# Fitting a minibinder to an actinomycete nitroreductase domain

How can one small protein complement exposed backbone, greasy side chains and charges of both signs? That is the problem posed by this site on a nitroreductase domain-containing protein from Actinomycetes.

Target sequence: MTSSPLEKPAHTNADLHPLVAGRWSPRIFDSSYELTDSQAMSLGEAFRWSPSSSNQQPWHVVILRSGTSLFDEISESGLGGFNQAWAPKSSAYAVLLADQLFEGKPRNQAATFFDVGLAASQLVTQTEAMGLRAHYMGGINPEAIAQTVGAKNQDVICIIAIGKQGTLENQSAELVEREQLERTRKEPGEVYSIDSKAN

Starting minibinder, 83 residues: SADVEGMSLEEQLERAQEMMAELIEQSKQGPEGEPTPEERERLQDLAEAMQRKLDEGGQDPEIAEQAAREAMKILMYLGGSWR

Here is the predicted structure of the unmutated complex.
């Protein structure tokens, strides 16, 4: 008898590419899976080839793999609350940094975060294309993370945990309960308009 | 809330920085240190109050920049998870 990782496909009548329909954010990972050098490079390249306003590329991602000292440091001092219970079992962290300056002058933070969000989404799509899962984490200690990764004049946005999805077996009751929550979305008309005004 | 609305942006910023430092420190205890629903609500109210004062304008530019960064940090922290 074998168990399979939990799946949570998007509930929709629309025709979605499988990578889009199948993406969700598990917390249960196979702690034995090691991200290869080729996989780590592909994630960095997906991030790097993302679009940005005026091609300014106001971003940096630090990819840290399980078993390395910086990964362990993030696990010990950069995560808070419940994240410490599950995220260290992933294969890698992607630390998202947003530049604060352009040619010595302050950037607009909201516009910069938008660009980094575009790049993060490309990295996550690449993760899914490789048969892996990603989970964006808040509930972090941004100052500790910035020290660990050497951020300078950069905002820490969040950390993405990356790994091979595990099964529900031999997991804490709390983790299993959170993993099994249904995915929900607002009704279509609350989120998008086609050939009509937004309001 | 009315409590935070009466504060200046600088006072709101200082309070937010103090609350964030406290919550981050307690979170080092793992799940037991996670913010309570009440702590989350207070922090959320403060971040929103700062954003409202920023939207009004008329603030010291340095304080406004710091408050905008702190409000964003708070909202990313409270988001917990992007699902």
């Amino acid at each position: 008898m074998t168990s399979s990782p939990l799946e949570k496909p998007a509930h929709t009548n629309a025709d979605l590419h499988p990578l889009v329909a199948g993406r969700w954010s598990p917390r249960i990972f196979d702690s034995s899976y090691e991200l290869t050098d080729s996989q780590a490079m592909s994630l960095g390249e997906a991030f790097r080839w993302s679009p940005s306003s005026s091609n300014q590329q106001p971003w940096h991602v630090v990819i840290l793999r399980s078993g390395t000292s910086l990964f362990d440091e993030i696990s010990e001092s950069g995560l808070g609350g419940f994240n410490q219970a599950w995220a260290p079992k992933s294969s890698a962290y992607a630390v998202l940094l947003a530049d604060q300056l352009f040619e010595g002058k302050p950037r607009n933070q909201a516009a910069t975060f938008f660009d980094v969000g575009l790049a993060a989404s490309q990295l996550v799509t690449q993760t899914e294309a490789m048969g892996l899962r990603a989970h964006y984490m808040g509930g972090i200690n941004p100052e500790a993370i910035a020290q660990t990764v050497g951020a300078k004049n950069q905002d820490v946005i969040c950390i993405i945990a990356i790994g091979k999805q595990g099964t529900l077996e031999n997991q804490s009751a709390e983790l299993v309960e959170r993993e099994q929550l249904e995915r929900t979305r607002k009704e279509p008309g609350e989120v998008y308009s086609i050939d009509s005004k937004a309001n | 809330s009315a409590d935070v609305e009466g504060m200046s942006l600088e006072e709101q910023l200082e309070r937010a920085q103090e609350m964030m430092a406290e919550l981050i420190e307690q979170s080092k205890q793992g799940p037991e240190g996670e913010p309570t629903p009440e702590e989350r609500e207070r922090l959320q109210d403060l971040a929103e109050a700062m954003q409202r004062k920023l939207d009004e304008g008329g603030q010291d530019p340095e304080i406004a920049e710091q408050a905008a960064r702190e409000a964003m940090k708070i909202l990313m922290y409270l988001g917990g998870s992007w699902r």

All structures and binding effects here come from computed models of the complex, not from measurements. Each step alters the baseline, meaning the best design so far. Target residues are labelled as such; all others are the binder's.

## Methionine in place of Lys28

Q: What does removing this charge from helix 2 do?

A: It brings a predicted gain and is carried forward. Lysine only grazes target Gln84, whereas methionine rests against target Ser77 and Leu79. A flexible, nonpolar chain probably suits this uncharged patch better.

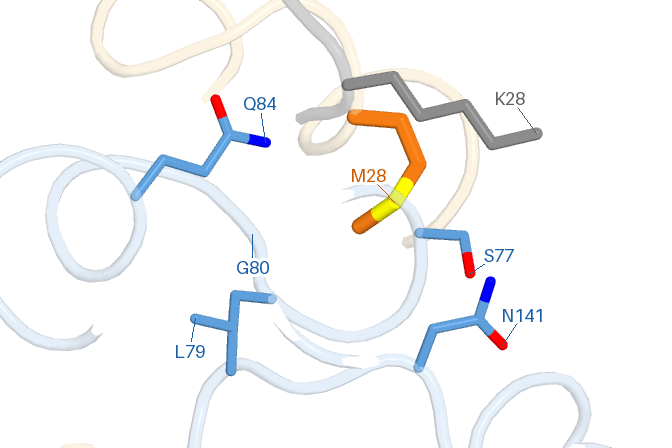
Methionine (orange) in place of Lys28 (gray), with target Ser77, Leu79 and Gln84 (blue). In every panel, a dashed line is a polar contact in that particular model; the text counts only contacts that most of the models share.

## Glutamate in place of Arg83

Q: How does reversing the last residue's charge fare?

A: It outperforms the baseline in silico and is kept. Arginine sits near the equally positive target Arg27, while glutamate forms a salt bridge with it. Turning repulsion into attraction is the likely benefit.

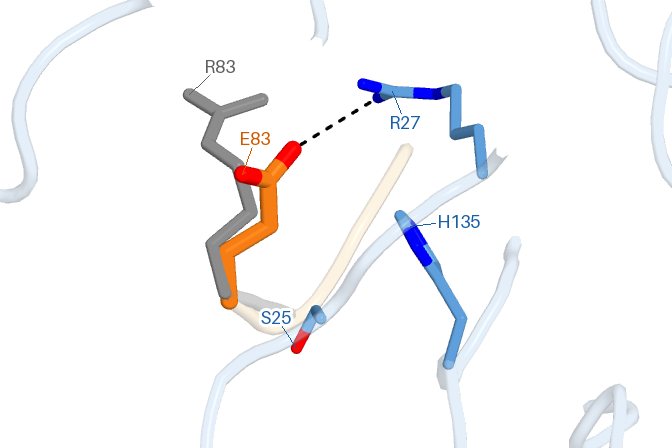
Glutamate in place of Arg83, with target Ser25, Arg27 and His135.

## Leucine in place of Trp82

Q: What happens with a smaller hydrophobic residue in the tail?

A: The predicted loss is large, so tryptophan stays. Its rings lie against target Tyr136, Met137, Gly138 and Cys158. Leucine preserves the backbone hydrogen bond to target Tyr136 but reaches none of the other three, suggesting that broad coverage matters here.

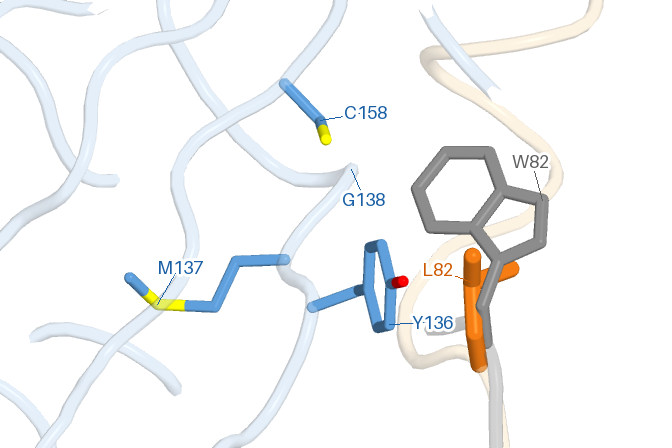
Leucine in place of Trp82, with target Tyr136, Met137, Gly138 and Cys158.

## Phenylalanine in place of Met72

Q: How does an aromatic ring fare here on helix 4?

A: It scores far below the baseline and is set aside. Position 72 still touches target Phe113 but trades target Gln109 for Ile157, while Met76 loses target Phe113. The rigid ring may unsettle its present neighbors.

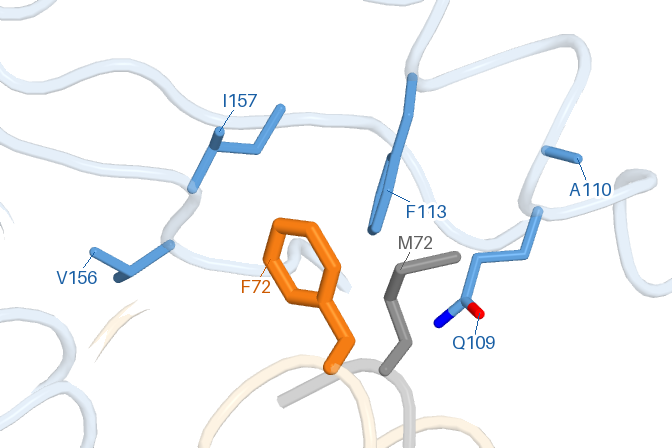
Phenylalanine in place of Met72, with target Gln109, Phe113 and Ile157.

## Serine in place of Ala68, phenylalanine in place of Met72, asparagine in place of Gly80

Q: What if that ring comes with polar substitutions in helix 4 and the tail?

A: The trio is computed to be favorable and becomes the baseline. Ser68 hydrogen-bonds to target Gln109, which alanine hardly reaches, and Phe72 again meets target Phe113 and Ile157. Asn80 retains glycine's backbone bond to target Gly138, adds hydrogen bonds to target Asn83 and Gly139, and leans on target Phe82.

Since phenylalanine alone is unfavorable, its companions apparently compensate for it or help it fit. Their contributions cannot be separated.

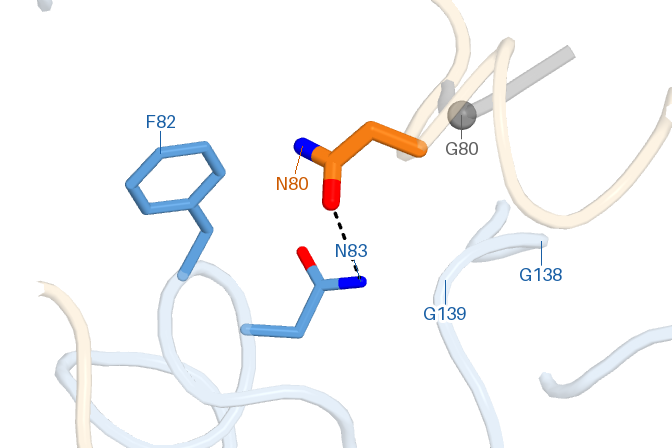
Asparagine in place of Gly80, with target Phe82, Asn83, Gly138 and Gly139.

## Tryptophan in place of Arg69, glutamate in place of Phe72, arginine in place of Lys73

Q: What follows from resurfacing helix 4 this way?

A: Binding is far less likely, by the model, and the baseline stands. No reliable pose emerges. Plausible causes are losing Arg69's salt bridge to target Asp155 and pressing a charge against the hydrophobic target Phe113 and Ile157.

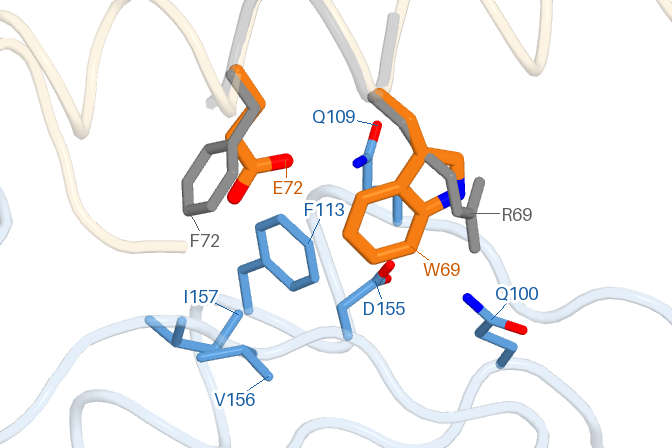
Tryptophan in place of Arg69 and glutamate in place of Phe72, overlaid on the earlier pose, with target Phe113, Asp155 and Ile157.

## Phenylalanine in place of Tyr77

Q: Does this hydroxyl on helix 4 matter?

A: The variant scores level with the baseline, which keeps tyrosine. Either ring lies against target Gly139, so the hydroxyl seems to add little.

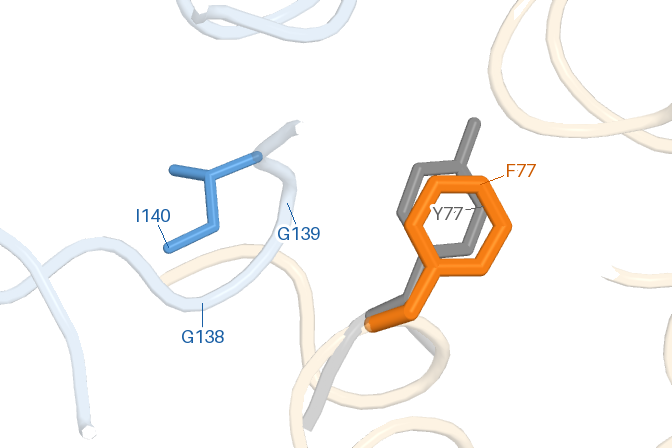
Phenylalanine in place of Tyr77, with target Gly138, Gly139 and Ile140.

## Histidine in place of Lys73

Q: How does a shorter, mostly neutral side chain do on helix 4?

A: It underperforms in silico, and lysine remains. Both touch target Pro142, but histidine exchanges the salt bridge with target Glu143 for a hydrogen bond to the backbone of target Val156. That may be a poor trade, though Pro31 also loses its contacts.

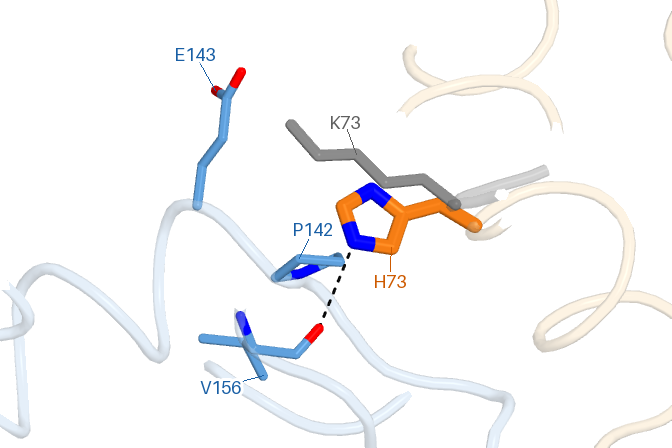
Histidine in place of Lys73, with target Pro142, Glu143 and Val156.

## Threonine in place of Glu34, lysine in place of Arg69, lysine in place of Ser81

Q: What comes of altering the loop after helix 2, helix 4 and the tail together?

A: A large predicted loss follows, and nothing is kept. The model cannot place this variant with confidence. In the baseline, Glu34 hydrogen-bonds to the backbone of target Gly81 and Phe82, and Ser81 to target Arg27 and His135. Lys81 could crowd or repel that arginine, but no single cause is isolated.

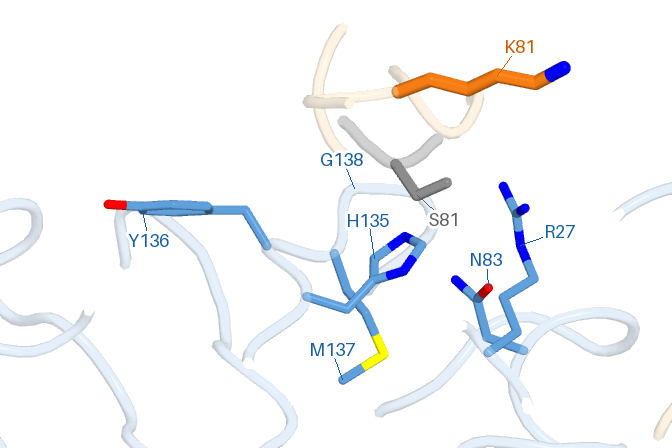
Lysine in place of Ser81, with target Arg27 and His135.

## Glutamate in place of Arg42

Q: What does a charge reversal on helix 3 do?

A: It scores below the baseline and is dropped. Neither residue has a lasting contact with the target. Asn80 slips from target Phe82 while other contacts form, but these distant shifts offer no clear explanation.

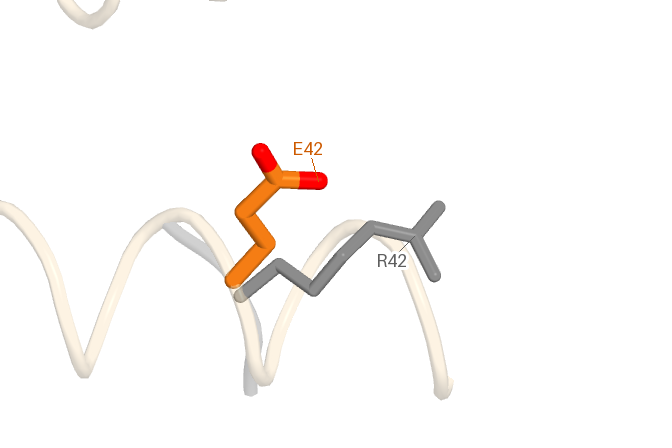
Glutamate in place of Arg42, with no target residue near enough to draw.

## Leucine in place of Ile24

Q: Does side-chain branching matter here on helix 2?

A: Predicted binding is essentially unchanged, and isoleucine stays. Both isomers rest on target Asn141, a contact that seems to tolerate either shape.

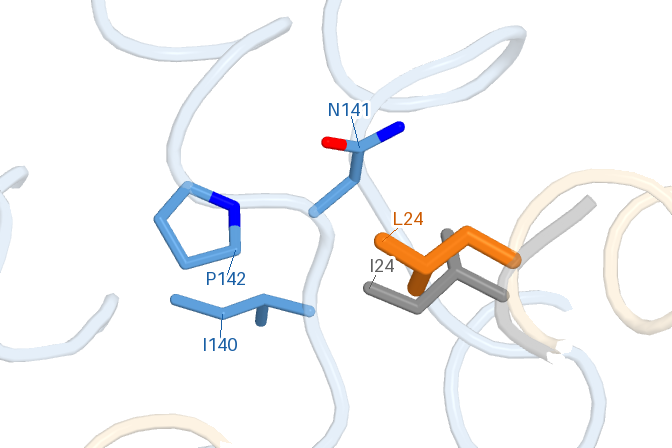
Leucine in place of Ile24, with target Ile140, Asn141 and Pro142.

## Glutamine in place of Glu34, lysine in place of Arg69, threonine in place of Ser81

Q: How do close chemical relatives fare at these positions?

A: They underperform badly in silico and are discarded. Gln34 still touches target Gly81 and Phe82 but no longer hydrogen-bonds to their backbone. Lys69 preserves the bridge to target Asp155. Thr81 bonds to target Arg27 but merely touches target His135. Elsewhere, Lys73 loses its salt bridge, so several lost polar interactions may add up.

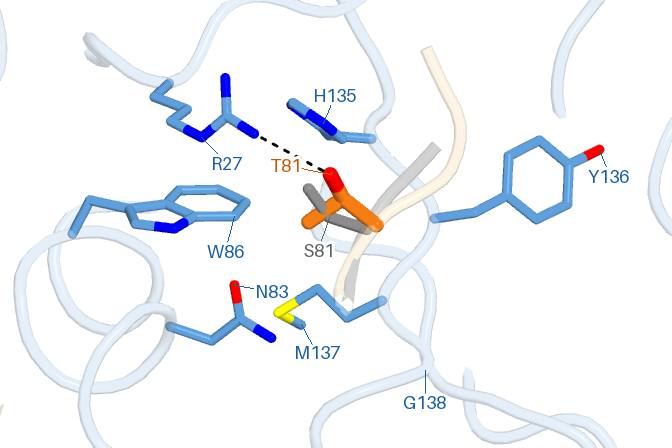
Threonine in place of Ser81, with target Arg27, His135 and Met137.

## Glutamate in place of Ser27, glycine in place of Pro31, methionine in place of Phe72

Q: What if helix 2 and the following loop change while position 72 reverts?

A: The set is computed to be strongly unfavorable, leaving the baseline intact. Glu27 adds a hydrogen bond to target Gly81, but Gly31 gives up proline's packing against target Gly81 and Phe82, and Glu34 loses contacts there too. Met72 trades target Ile157 for Gln109. Glycine's flexibility may loosen the binder loop, although it is not tested alone.

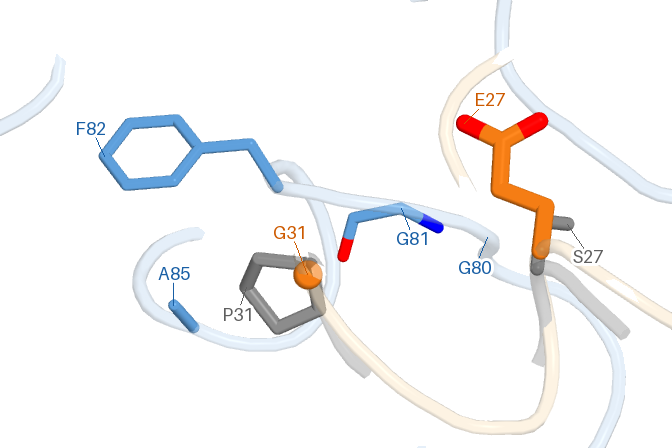
Glutamate in place of Ser27 and glycine in place of Pro31, with target Gly80, Gly81 and Phe82.

## Methionine in place of Phe72, tyrosine in place of Met76, glutamine in place of Tyr77

Q: What does redistributing bulk along helix 4 do?

A: The design scores far below the baseline and is not adopted. Its pose is too uncertain to assign contacts. Tyrosine might crowd target Ile157, where Met76 fits, and glutamine removes the ring covering target Gly139.

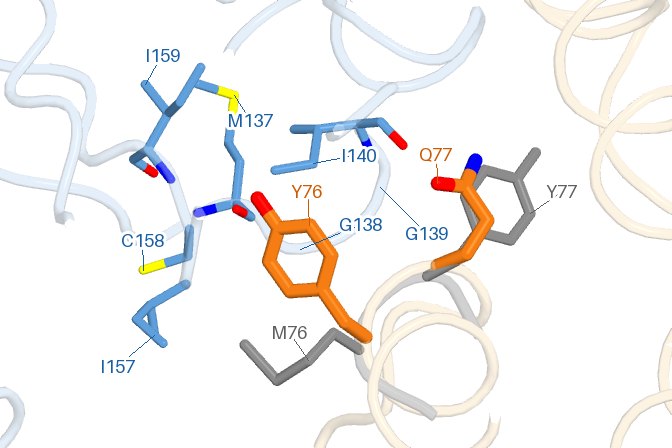
Tyrosine in place of Met76 and glutamine in place of Tyr77, overlaid on the earlier pose, with target Gly139 and Ile157.

## Histidine in place of Arg69, tyrosine in place of Phe72, leucine in place of Tyr77

Q: How does helix 4 respond to this combination?

A: By the model, it is much less likely to bind, so the baseline holds. His69 reduces the salt bridge with target Asp155 to a hydrogen bond, and Leu77 only brushes target Gly139. Tyr72 gains a bond to the backbone of target Ile157, but Asn80 loses contacts with target Phe82 and Asn83. The losses presumably dominate.

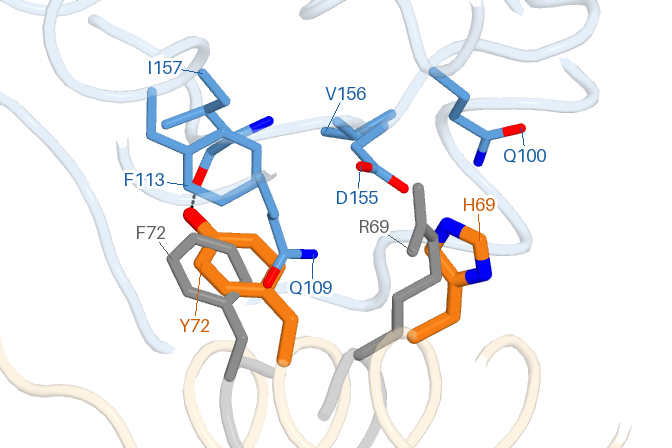
Tyrosine in place of Phe72 and histidine in place of Arg69, with target Phe113, Asp155 and Ile157.

## Histidine in place of Glu34

Q: What does a polar ring do in this binder loop?

A: It gives a predicted loss and is not kept. Histidine touches target Phe82 but lacks glutamate's hydrogen bonds, and Pro31 loses its packing. A carboxylate probably suits the backbone NH groups of target Gly81 and Phe82 better.

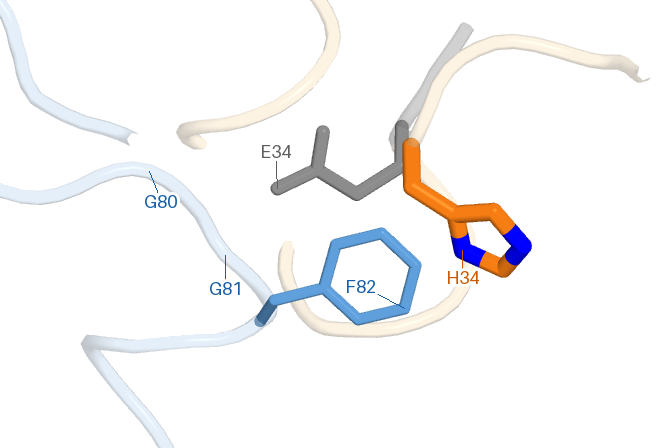
Histidine in place of Glu34, with target Gly80, Gly81 and Phe82.

## Leucine in place of Glu34

Q: How does a nonpolar side chain fare there?

A: It scores far below the baseline, and glutamate stays. Leucine reaches target Phe82, but its side chain cannot hydrogen-bond, and Pro31 again disengages. Glutamate's bonds appear to hold this loop against the target.

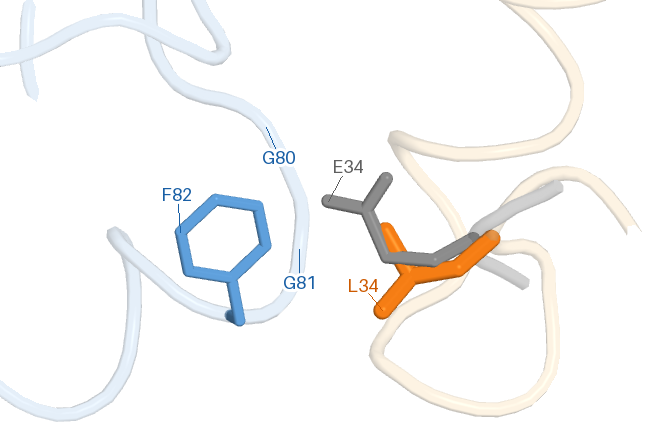
Leucine in place of Glu34, with target Gly80, Gly81 and Phe82.

## What this target wants from a binder

The best design, from step 5, far outperforms the start in silico. It carries Met28, Ser68, Phe72, Asn80 and Glu83, and its interface is predicted with confidence.

Final sequence: SADVEGMSLEEQLERAQEMMAELIEQSMQGPEGEPTPEERERLQDLAEAMQRKLDEGGQDPEIAEQASREAFKILMYLGNSWE

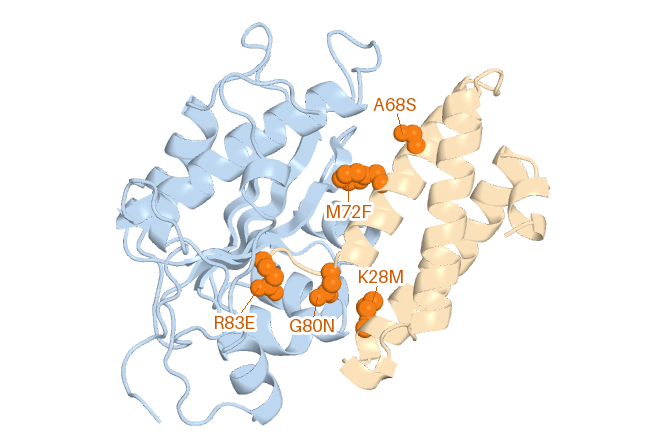
The final complex, with the target pale blue, the binder pale orange and side chains that differ from the start as orange spheres.

In the tail, the predictions favor a broad aromatic at 82, spanning target Tyr136 to Gly138, and an acid at 83, paired with target Arg27 and Arg178. Small, polar Ser81 fits beside them, though it is never varied alone.

On helix 4, they favor positive residues at 69 and 73, facing target Asp155 and Glu143, with the clearer evidence for Lys73. Met76 covers target Ile157, and either tyrosine or phenylalanine serves at 77. Phe72 is favored only in combination with the hydrogen-bonding Ser68 and Asn80.

Around helix 2, they favor nonpolar Met28, either isomer at 24, and Pro31 with Glu34 against target Gly81 and Phe82.

The predictions argue against shrinking Trp82, removing the carboxylate at 34, breaking the helix 4 salt bridges or placing positive charge beside target Arg27.